# Reading an antibody interface with a STAS domain

The target is a STAS domain-containing protein from an unclassified Amycolatopsis.

Target sequence: MARSFKNIDTSGRSSLAVETRHPRPGQALVMVGGEVDLATAPRLADEVNALCRTPHHSVVVDLSGVNFLSVRGIAVLLSLQRHCREASTELSLIFSPAVRRILERLDSSEFFATSELLRPAPMRTGPSCRA

Starting Fv, with heavy (HC) and light (LC) chains each numbered sequentially: VH: QVQLVQSGAEVKKPGSSVKVSCKASGYSIKHSYMHWVRQAPGQGLEWIGYILLIVGYTEYNQKFKDKATITADESTNTAYMELSSLRSEDTAVYYCARLSRKYGYWGQGTLVTVSS VL: DIQMTQSPSTLSASVGDRVTITCSASSSRITVHWYQQKPGKAPKLLIYTNSNRASGVPARFSGSGSGTEFTLTISSLQPDDFATYYCHQSYYGILTFGQGTKVEVK

The predicted pose of the binder on its target:
């Protein structure tokens, strides 16, 4: 059974977590958890845009902790991909099962720069969503 | 079964515009990418762009950003591509296509001829 | 932008020949699809994701490769196989086609 989400995160702002790390020179790792919906997608967009103002050789966006992705969130990912392509930045997206299912329904999975073959060693210690 | 049926051939004068339609059946265009690809006489395939209607997102090959406009109408399940400021070099067969990892569904093509 | 370069541009062959077409990419993080196109017809998918045959494609067609180098092979050319072949990729949401390889009667 998919986890039930409490109504207390109906705004979505308190349920989105974004953390950016720089594990090596020229590389950024953006870790995203929770829900990317109409209310929270702009915050994700702001974090991504701020990242794109600094040159990077590679960017990894880890969405393995994301349990919901709205069409507004998909627009953010498409815009990020466009920016990375134009900046010659290597982009890798790591999808959660929930996000993967949404993108497969849209015939979109092959059009995103995924890192299924380059996925980092497991760093998660259990369920990544807030119950 | 998926089918893509395009509007008929067009003969146009330089400087004019044309709008090619692509009616889909067997699936909803709202939830899939619709691509446009052209092929000039004796030439290879050239990607123009796509629309992902559910997101309201379009993407273009940079060569065609100022030439092509891709739209879609969910209520008629039809995609459109408009070409502006036509030149003789725009003479080509234009295809719509639903392209995914495992499938390639193409329209029959629409010949656009630009001649004085 | 990822560039796709096919080789050769034109290939003359006889029925029964083994035919090999190569596709080189300017980036190593792609997968390649192969299409067949006959005159006056829309392209037809042959091979997807480097090596998988599409439904109804004869076993004489095979794809291989990874990184920046990809190959379409026809193990024993048949009369129906005289056509133009394109590789293409869609990584980063931008579609790129090779320039095509015309396989014609020797």
């Amino acid at each position: 059974m998919a986890r039930s989400f409490k109504n207390i995160d109906t705004s979505g702002r308190s349920s989105l977590a974004v953390e950016t790390r720089h594990p090596r020179p020229g590389q950024a790792l953006v870790m995203v958890g929770g829900e990317v919906d109409l209310a929270t997608a702009p915050r994700l967009a702001d974090e991504v845009n701020a990242l794109c103002r600094t040159p990077h050789h590679s960017v990894v966006v880890d969405l393995s902790g994301v349990n919901f992705l709205s069409v507004r969130g998909i627009a953010v990912l498409l815009s990020l991909q466009r920016h990375c392509r134009e900046a010659s930045t290597e982009l890798s997206l790591i999808f959660s099962p929930a996000v993967r299912r949404i993108l497969e329904r849209l015939d979109s999975s092959e059009f995103f720069a995924t890192s299924e073959l380059l996925r980092p060693a497991p760093m998660r210690t259990g369920p990544s969503c807030r119950a | 079964q998926v089918q893509l049926v395009q509007s008929g051939a067009e003969v146009k004068k330089p400087g004019s515009s044309v709008k090619v339609s692509c009616k889909a059946s067997g699936y909803s265009i709202k939830h899939s990418y619709m691509h446009w690809v052209r092929q000039a006489p004796g030439q290879g395939l050239e990607w123009i762009g796509y629309i992902l209607l559910i997101v309201g997102y379009t993407e273009y090959n940079q060569k065609f950003k100022d030439k092509a406009t891709i739209t879609a109408d969910e209520s008629t399940n039809t995609a459109y591509m408009e070409l502006s400021s036509l030149r003789s070099e725009d003479t080509a067969v234009y295809y719509c296509a639903r392209l995914s990892r495992k499938y390639g569904y193409w329209g029959q093509g629409t010949l656009v001829t630009v001649s004085s | 932008d990822i560039q796709m370069t096919q080789s050769p541009s034109t290939l003359s062959a006889s029925v029964g020949d083994r035919v090999t077409i190569t596709c080189s990419a300017s980036s190593s993080r792609i997968t390649v699809h192969w299409y067949q196109q006959k005159p006056g017809k829309a392209p037809k998918l042959l091979i997807y994701t480097n090596s998988n045959r599409a439904s109804g494609v004869p076993a004489r067609f095979s794809g291989s490769g990874s990184g920046t180098e990809f190959t379409l092979t026809i193990s024993s050319l048949q009369p129906d196989d005289f056509a133009t072949y394109y590789c293409h990729q869609s990584y980063y949401g931008i579609l790129t086609f090779g320039q095509g390889t015309k396989v014609e009667v020797k």

Every structure here, and every verdict on whether binding improves, declines or holds, comes from computation rather than measurement.

## The CDR3 loops

Problem: LC Ser90 hydrogen-bonds to target Glu110 and touches Phe111, while LC Tyr91 rests against target Ala113. What does LC S90T+Y91R do?

Solution: The mutant is expected to be a stronger binder and becomes the running best. Thr90 and Arg91 keep the Phe111 and Ala113 contacts, and HC Arg101 gains a salt bridge to target Glu104, although the Glu110 hydrogen bond disappears in this model. Extra positive charge may suit this acidic neighborhood, but neither replacement is tested alone.

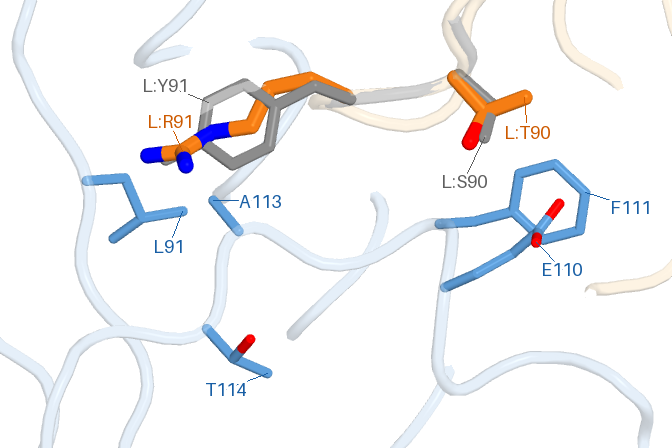
LC S90T+Y91R near target Glu110, Phe111 and Ala113, with old side chains gray, new ones orange and target residues blue. Each close-up shows one of several predicted models, with close polar atoms joined by dashes; some don't hold up in repeat predictions, and the text doesn't count them.

Problem: HC Leu99 grazes target Phe111, and HC Ser100 lies against target Asp107. How does HC L99E+S100K fare?

Solution: A weaker binder is expected. Lys100 forms a salt bridge with Asp107, but Glu99 finds no lasting partner and HC Arg101 loses target Glu104. An acid near the target's own acids may cost more than the new bridge earns.

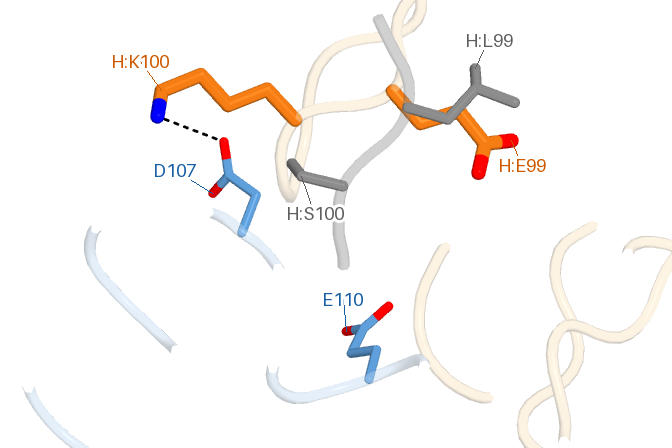
HC L99E+S100K with target Asp107 and Glu110.

## HC CDR2 and a target helix

Problem: HC Tyr57 both touches and hydrogen-bonds to target Leu78 and Arg82. What follows from HC Y57W?

Solution: This mutant is expected to bind more strongly and is carried forward. Trp57 gives up the hydrogen bonds but spreads across Leu78, Ser79 and Arg82. Covering the helix with a broad ring apparently matters more than the hydroxyl does.

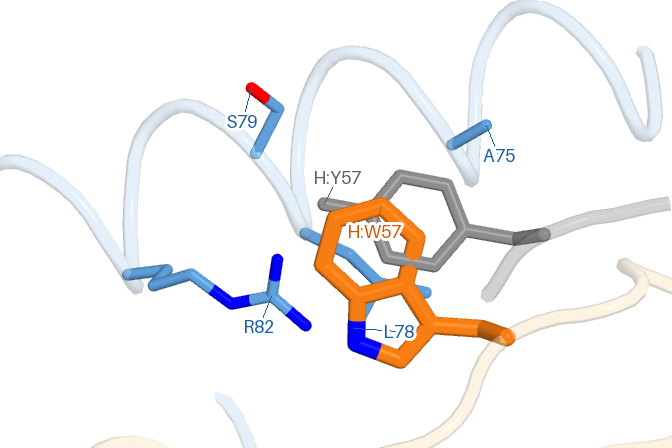
HC Y57W beside target Leu78, Ser79 and Arg82.

## Around target Asp107 and Glu110

Problem: HC Arg101 leans against target Glu110. What happens with HC R101L?

Solution: Expect a weaker binder. Leucine still reaches Glu110 but offers no charge to complement it, which is the likely cost.

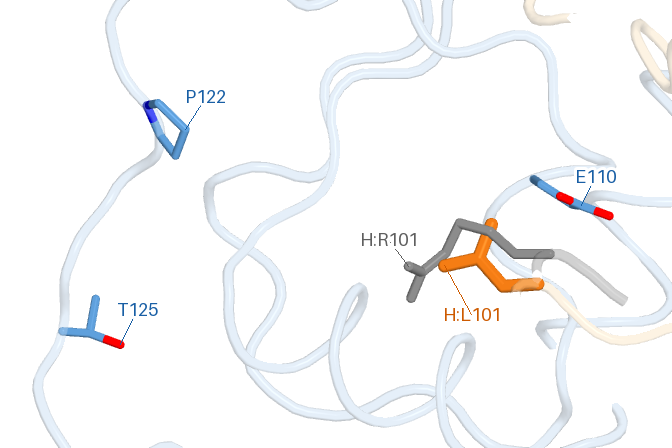
HC R101L next to target Glu110.

Problem: HC Arg98 makes a salt bridge with target Asp107, and HC Leu99 skims target Phe111. What is the effect of HC R98W+L99N?

Solution: The mutant is expected to be a far weaker binder. Trp98 only brushes Asp107, Asn99 has no stable contact, and HC Ser32, Tyr33 and His35 lose contacts with Asp107 or Phe111. Removing the aspartate's charged partner is a plausible cause, though Asn99 may contribute.

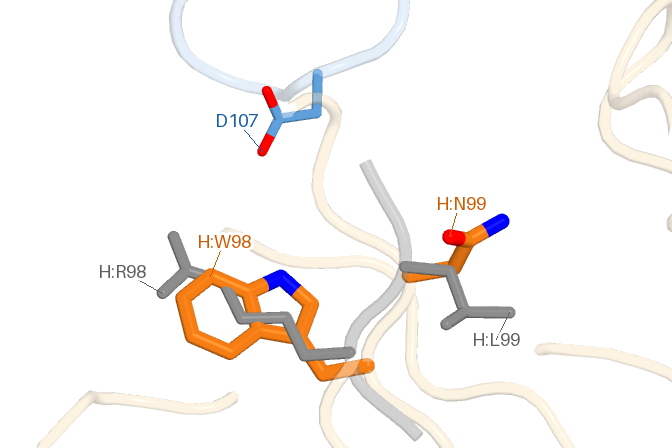
HC R98W+L99N by target Asp107.

Problem: HC Ser32 hydrogen-bonds to target Asp107, and LC Leu95 sits against target Phe111. Where does HC S32Y + LC L95N lead?

Solution: It leads to a much weaker binder, by prediction. Tyr32 makes only glancing contact with target Arg105 and Asp107, Asn95 leaves Phe111, and the HC Arg98 salt bridge breaks. Either a bulky ring by the aspartate or a polar group by the phenylalanine could be responsible.

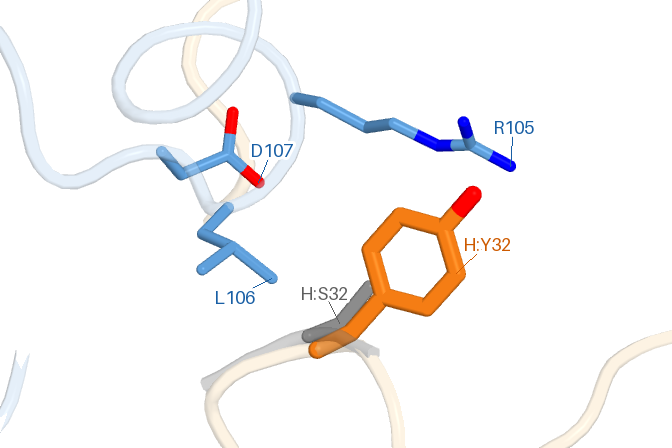
HC S32Y near target Arg105, Leu106 and Asp107.

Problem: HC His31 brushes target Arg105 and Leu106, while HC Gly104 has no consistent target contact. What comes of HC H31N+G104A?

Solution: Expected to be a stronger binder, this mutant takes over as the running best. Asn31 touches just as lightly and Ala104 stays off the target, while the HC Tyr33 hydrogen bond to target Ser108 and an LC Arg91 bridge to target Glu90 drop away. The contacts do not explain the gain.

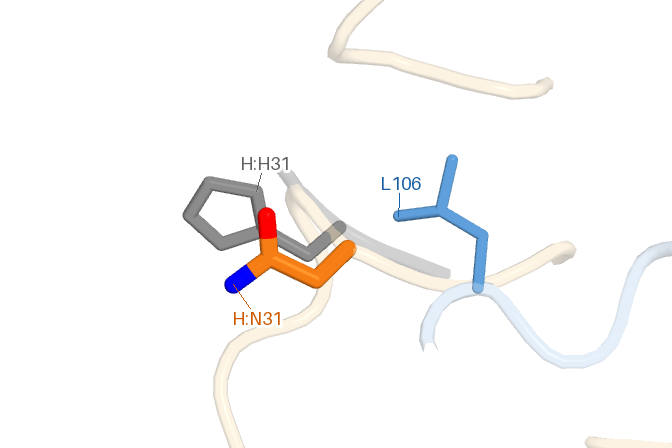
HC H31N beside target Leu106.

## The target's strand and helices

Problem: LC Arg29 lies along target Glu90 and forms a salt bridge with it. How does LC R29H compare?

Solution: The mutant is expected to be about as strong a binder, so the running best stays. His29 scarcely reaches Glu90, but LC Arg91 takes up the salt bridge, which may compensate.

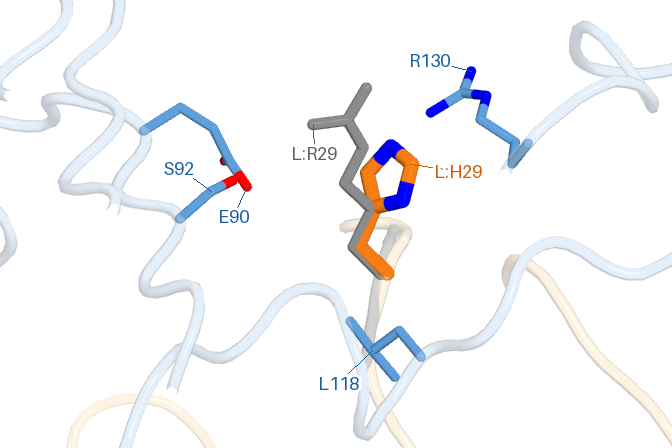
LC R29H near target Glu90 and Ser92.

Problem: HC Val55 nestles against target Val71, Ile74 and Ala75, and LC Ile94 touches target Arg85. What does HC V55I + LC I94L bring?

Solution: A far weaker binder is predicted. Leu94 keeps Arg85, but Ile55 retains only Val71, and HC Ile54 loses target Leu106. The larger residue at 55 may fit poorly, though this pair cannot separate the replacements.

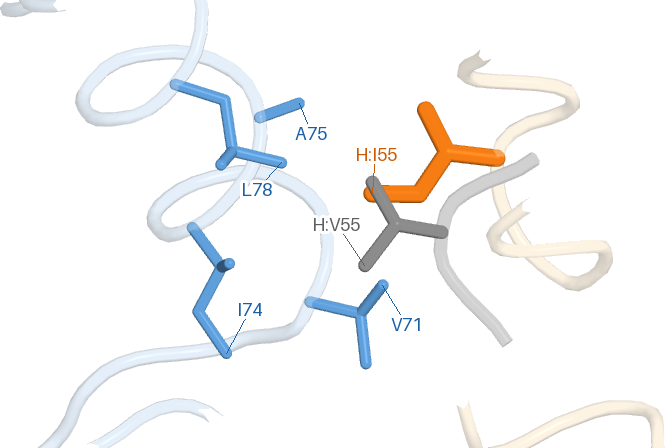
HC V55I against target Val71, Ile74 and Ala75.

## Charged contacts across both chains

Problem: HC Arg101 bridges to target Glu104 and touches Glu110. LC Arg91 hydrogen-bonds to the backbone of target Leu91 and Thr114 and contacts Ala113. What about HC R101K + LC R91I?

Solution: This is expected to be a weaker binder. Lys101 keeps only Glu110, and Ile91 only Ala113. Isoleucine's side chain cannot donate hydrogen bonds, a possible reason, although the Glu104 bridge goes too.

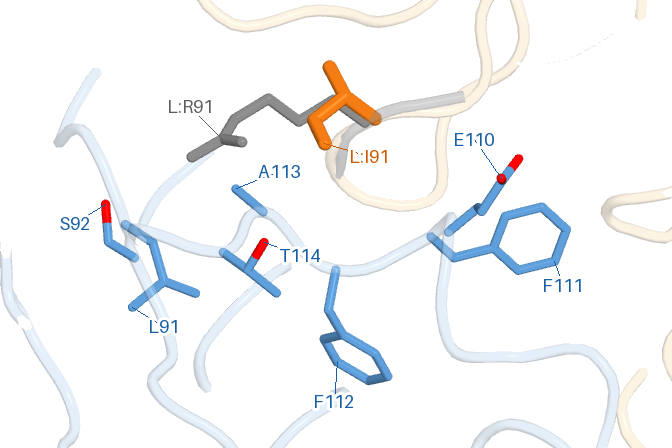
LC R91I with target Leu91, Ala113 and Thr114.

Problem: HC Asn31 lightly touches target Arg105 and Leu106, and HC Glu59 forms salt bridges with target Arg82 and Arg85. How does HC N31Y+E59W turn out?

Solution: The mutant is expected to be a much weaker binder, and it cannot be placed reliably on the target, so its contacts are unknown. Chemistry suggests that losing the acid between the arginines hurts, but Tyr31 cannot be ruled out.

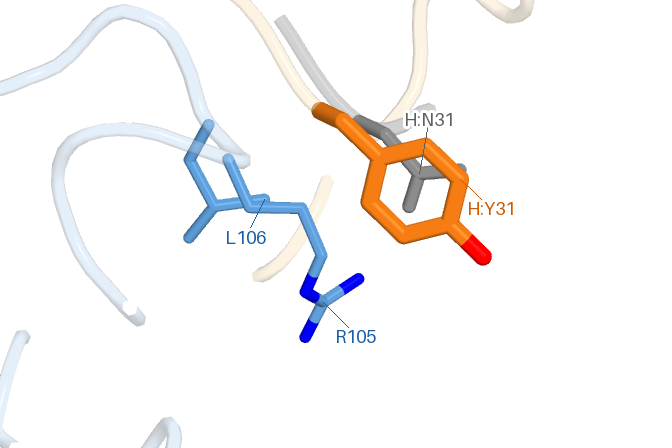
HC N31Y near target Arg105 and Leu106, with the mutant laid onto the earlier design's pose.

Problem: With HC Arg101 still engaging target Glu104 and Glu110, what does HC R101K do alone?

Solution: Expected binding is essentially unchanged, and the running best stands. Lys101 drops the Glu104 bridge but stays against Glu110. Since leucine fares worse, positive charge seems to matter more than that particular bridge. The result also points to LC R91I as the costly half of the earlier pair.

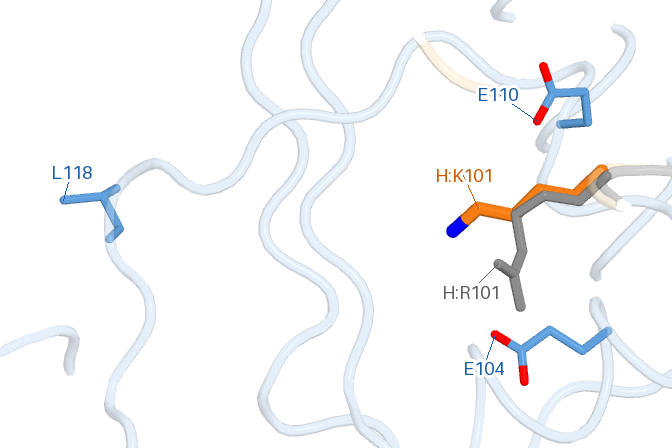
HC R101K with target Glu104 and Glu110.

## The hydrophobic patch and the Phe111 region

Problem: HC Val55 contacts target Val71, Ile74 and Ala75. What does HC V55I do by itself?

Solution: It is expected to make a far weaker binder. This time Ile55 keeps Ile74 and Ala75 but loses Val71, and contacts shift as far away as the LC. Both isoleucine mutants cover the patch incompletely, suggesting that one extra carbon unseats the binder. This replacement could account for the earlier loss without LC I94L.

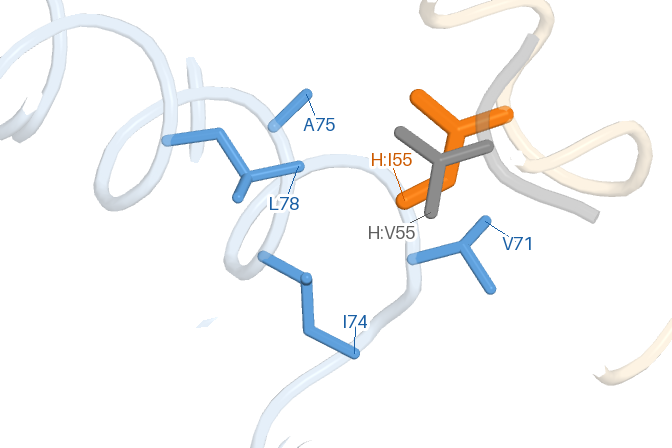
HC V55I among target Val71, Ile74, Ala75 and Leu78.

Problem: LC Thr90 now hydrogen-bonds to the backbone of target Glu110 and touches Phe111, while HC Arg101 meets target Glu104 and Glu110. What results from HC R101L + LC T90A?

Solution: The prediction is a much weaker binder. Leu101 and Ala90 still touch Glu110 and Phe111 respectively, but the salt bridge and hydrogen bond are gone. The drop exceeds that of HC R101L alone, hinting that the threonine matters, although the background has changed since then.

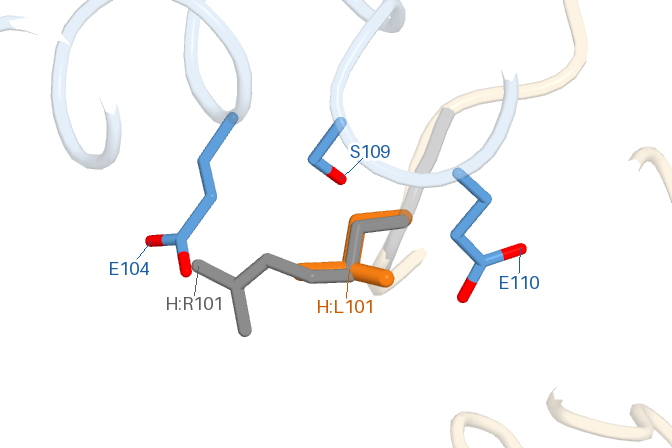
HC R101L near target Glu104 and Glu110, with the old binder laid onto the new pose.

Problem: HC His35 rests against target Phe111. What is the outcome of HC H35W?

Solution: The mutant is expected to bind more weakly. Trp35 touches Phe111, but LC Leu95 no longer does, and LC Tyr92 stops lying against target Arg85. The bigger ring probably crowds a site that both chains share.

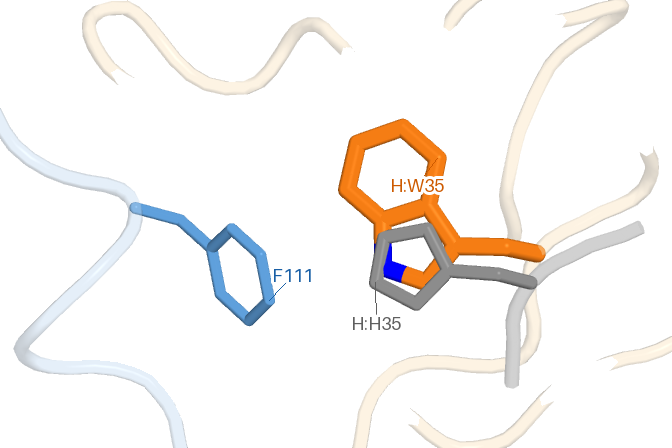
HC H35W beside target Phe111.

Problem: LC Tyr92 lies among target Gln81, Arg85, Leu91 and Ala113. Its backbone hydrogen-bonds to Gln81 and Arg85, and its side chain to the Leu91 backbone. How does LC Y92F fare?

Solution: A far weaker binder is expected. Phe92 keeps its backbone bonds but loses the Leu91 hydrogen bond and its close fit against Arg85. Neighboring LC Arg91 also releases target Leu91, so the hydroxyl likely anchors this loop to the strand.

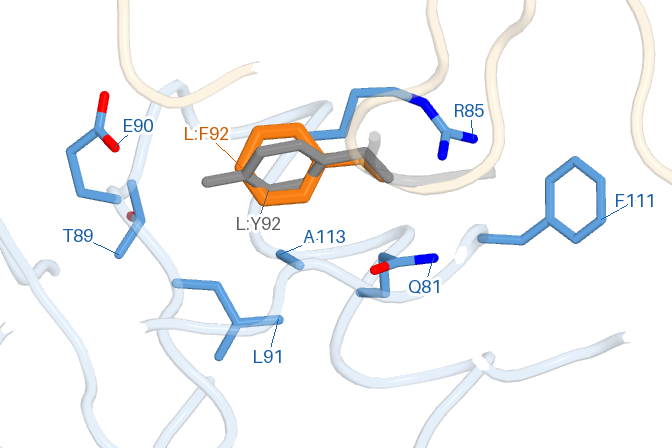
LC Y92F among target Gln81, Arg85, Leu91 and Ala113.

Problem: HC Ser32 skims target Leu106 and Asp107, and HC Leu99 skims target Asp107 and Phe111. What does HC S32K+L99K do?

Solution: The mutant is expected to be a comparable binder and is not carried forward. Lys32 bridges to Asp107 and hydrogen-bonds to the target Arg105 backbone, while Lys99 bridges to target Glu110 and touches Phe111. However, HC Tyr33, Ile54 and Arg101 each lose packing, which may cancel the gains.

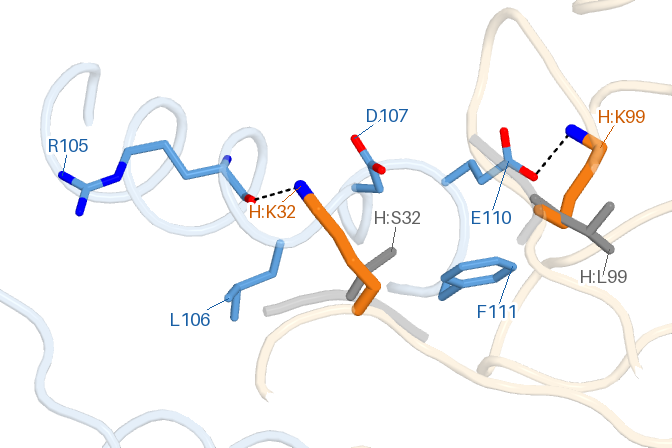
HC S32K+L99K with target Arg105, Asp107, Glu110 and Phe111.

## What this target wants

The overall best combines LC S90T+Y91R with HC H31N+Y57W+G104A. It is expected to be a far stronger binder than the start, and its interface is modelled with confidence.

Final sequence: VH: QVQLVQSGAEVKKPGSSVKVSCKASGYSIKNSYMHWVRQAPGQGLEWIGYILLIVGWTEYNQKFKDKATITADESTNTAYMELSSLRSEDTAVYYCARLSRKYAYWGQGTLVTVSS VL: DIQMTQSPSTLSASVGDRVTITCSASSSRITVHWYQQKPGKAPKLLIYTNSNRASGVPARFSGSGSGTEFTLTISSLQPDDFATYYCHQTRYGILTFGQGTKVEVK

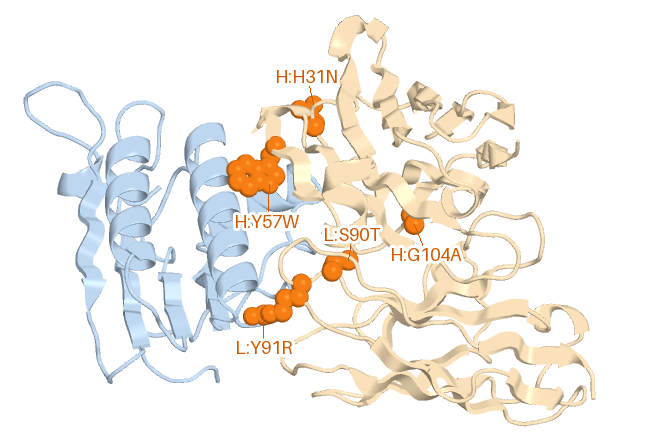
The whole final complex, with the target pale blue, the binder pale orange and side chains that differ from the start as orange spheres.

Along the target helix from Val71 to Arg85, the predictions favor a compact valine at HC 55, a broad tryptophan at HC 57 and, less certainly, an acid at HC 59. At the neighboring strand they favor hydrogen bonds to the backbone, from LC Tyr92 and probably LC Arg91.

Facing target Asp107 and Glu110, they favor a positive residue at HC 101 and probably arginine at HC 98. Target Phe111 appears best enclosed by HC Tyr33 and His35 with LC Thr90 and Leu95, the last two supported only by paired replacements.

The predictions argue against enlarging HC 35 or 55, removing the LC Tyr92 hydroxyl, or putting hydrophobic residues in place of the charged partners. Extra salt bridges bring no predicted advantage in mutants that also give up existing packing.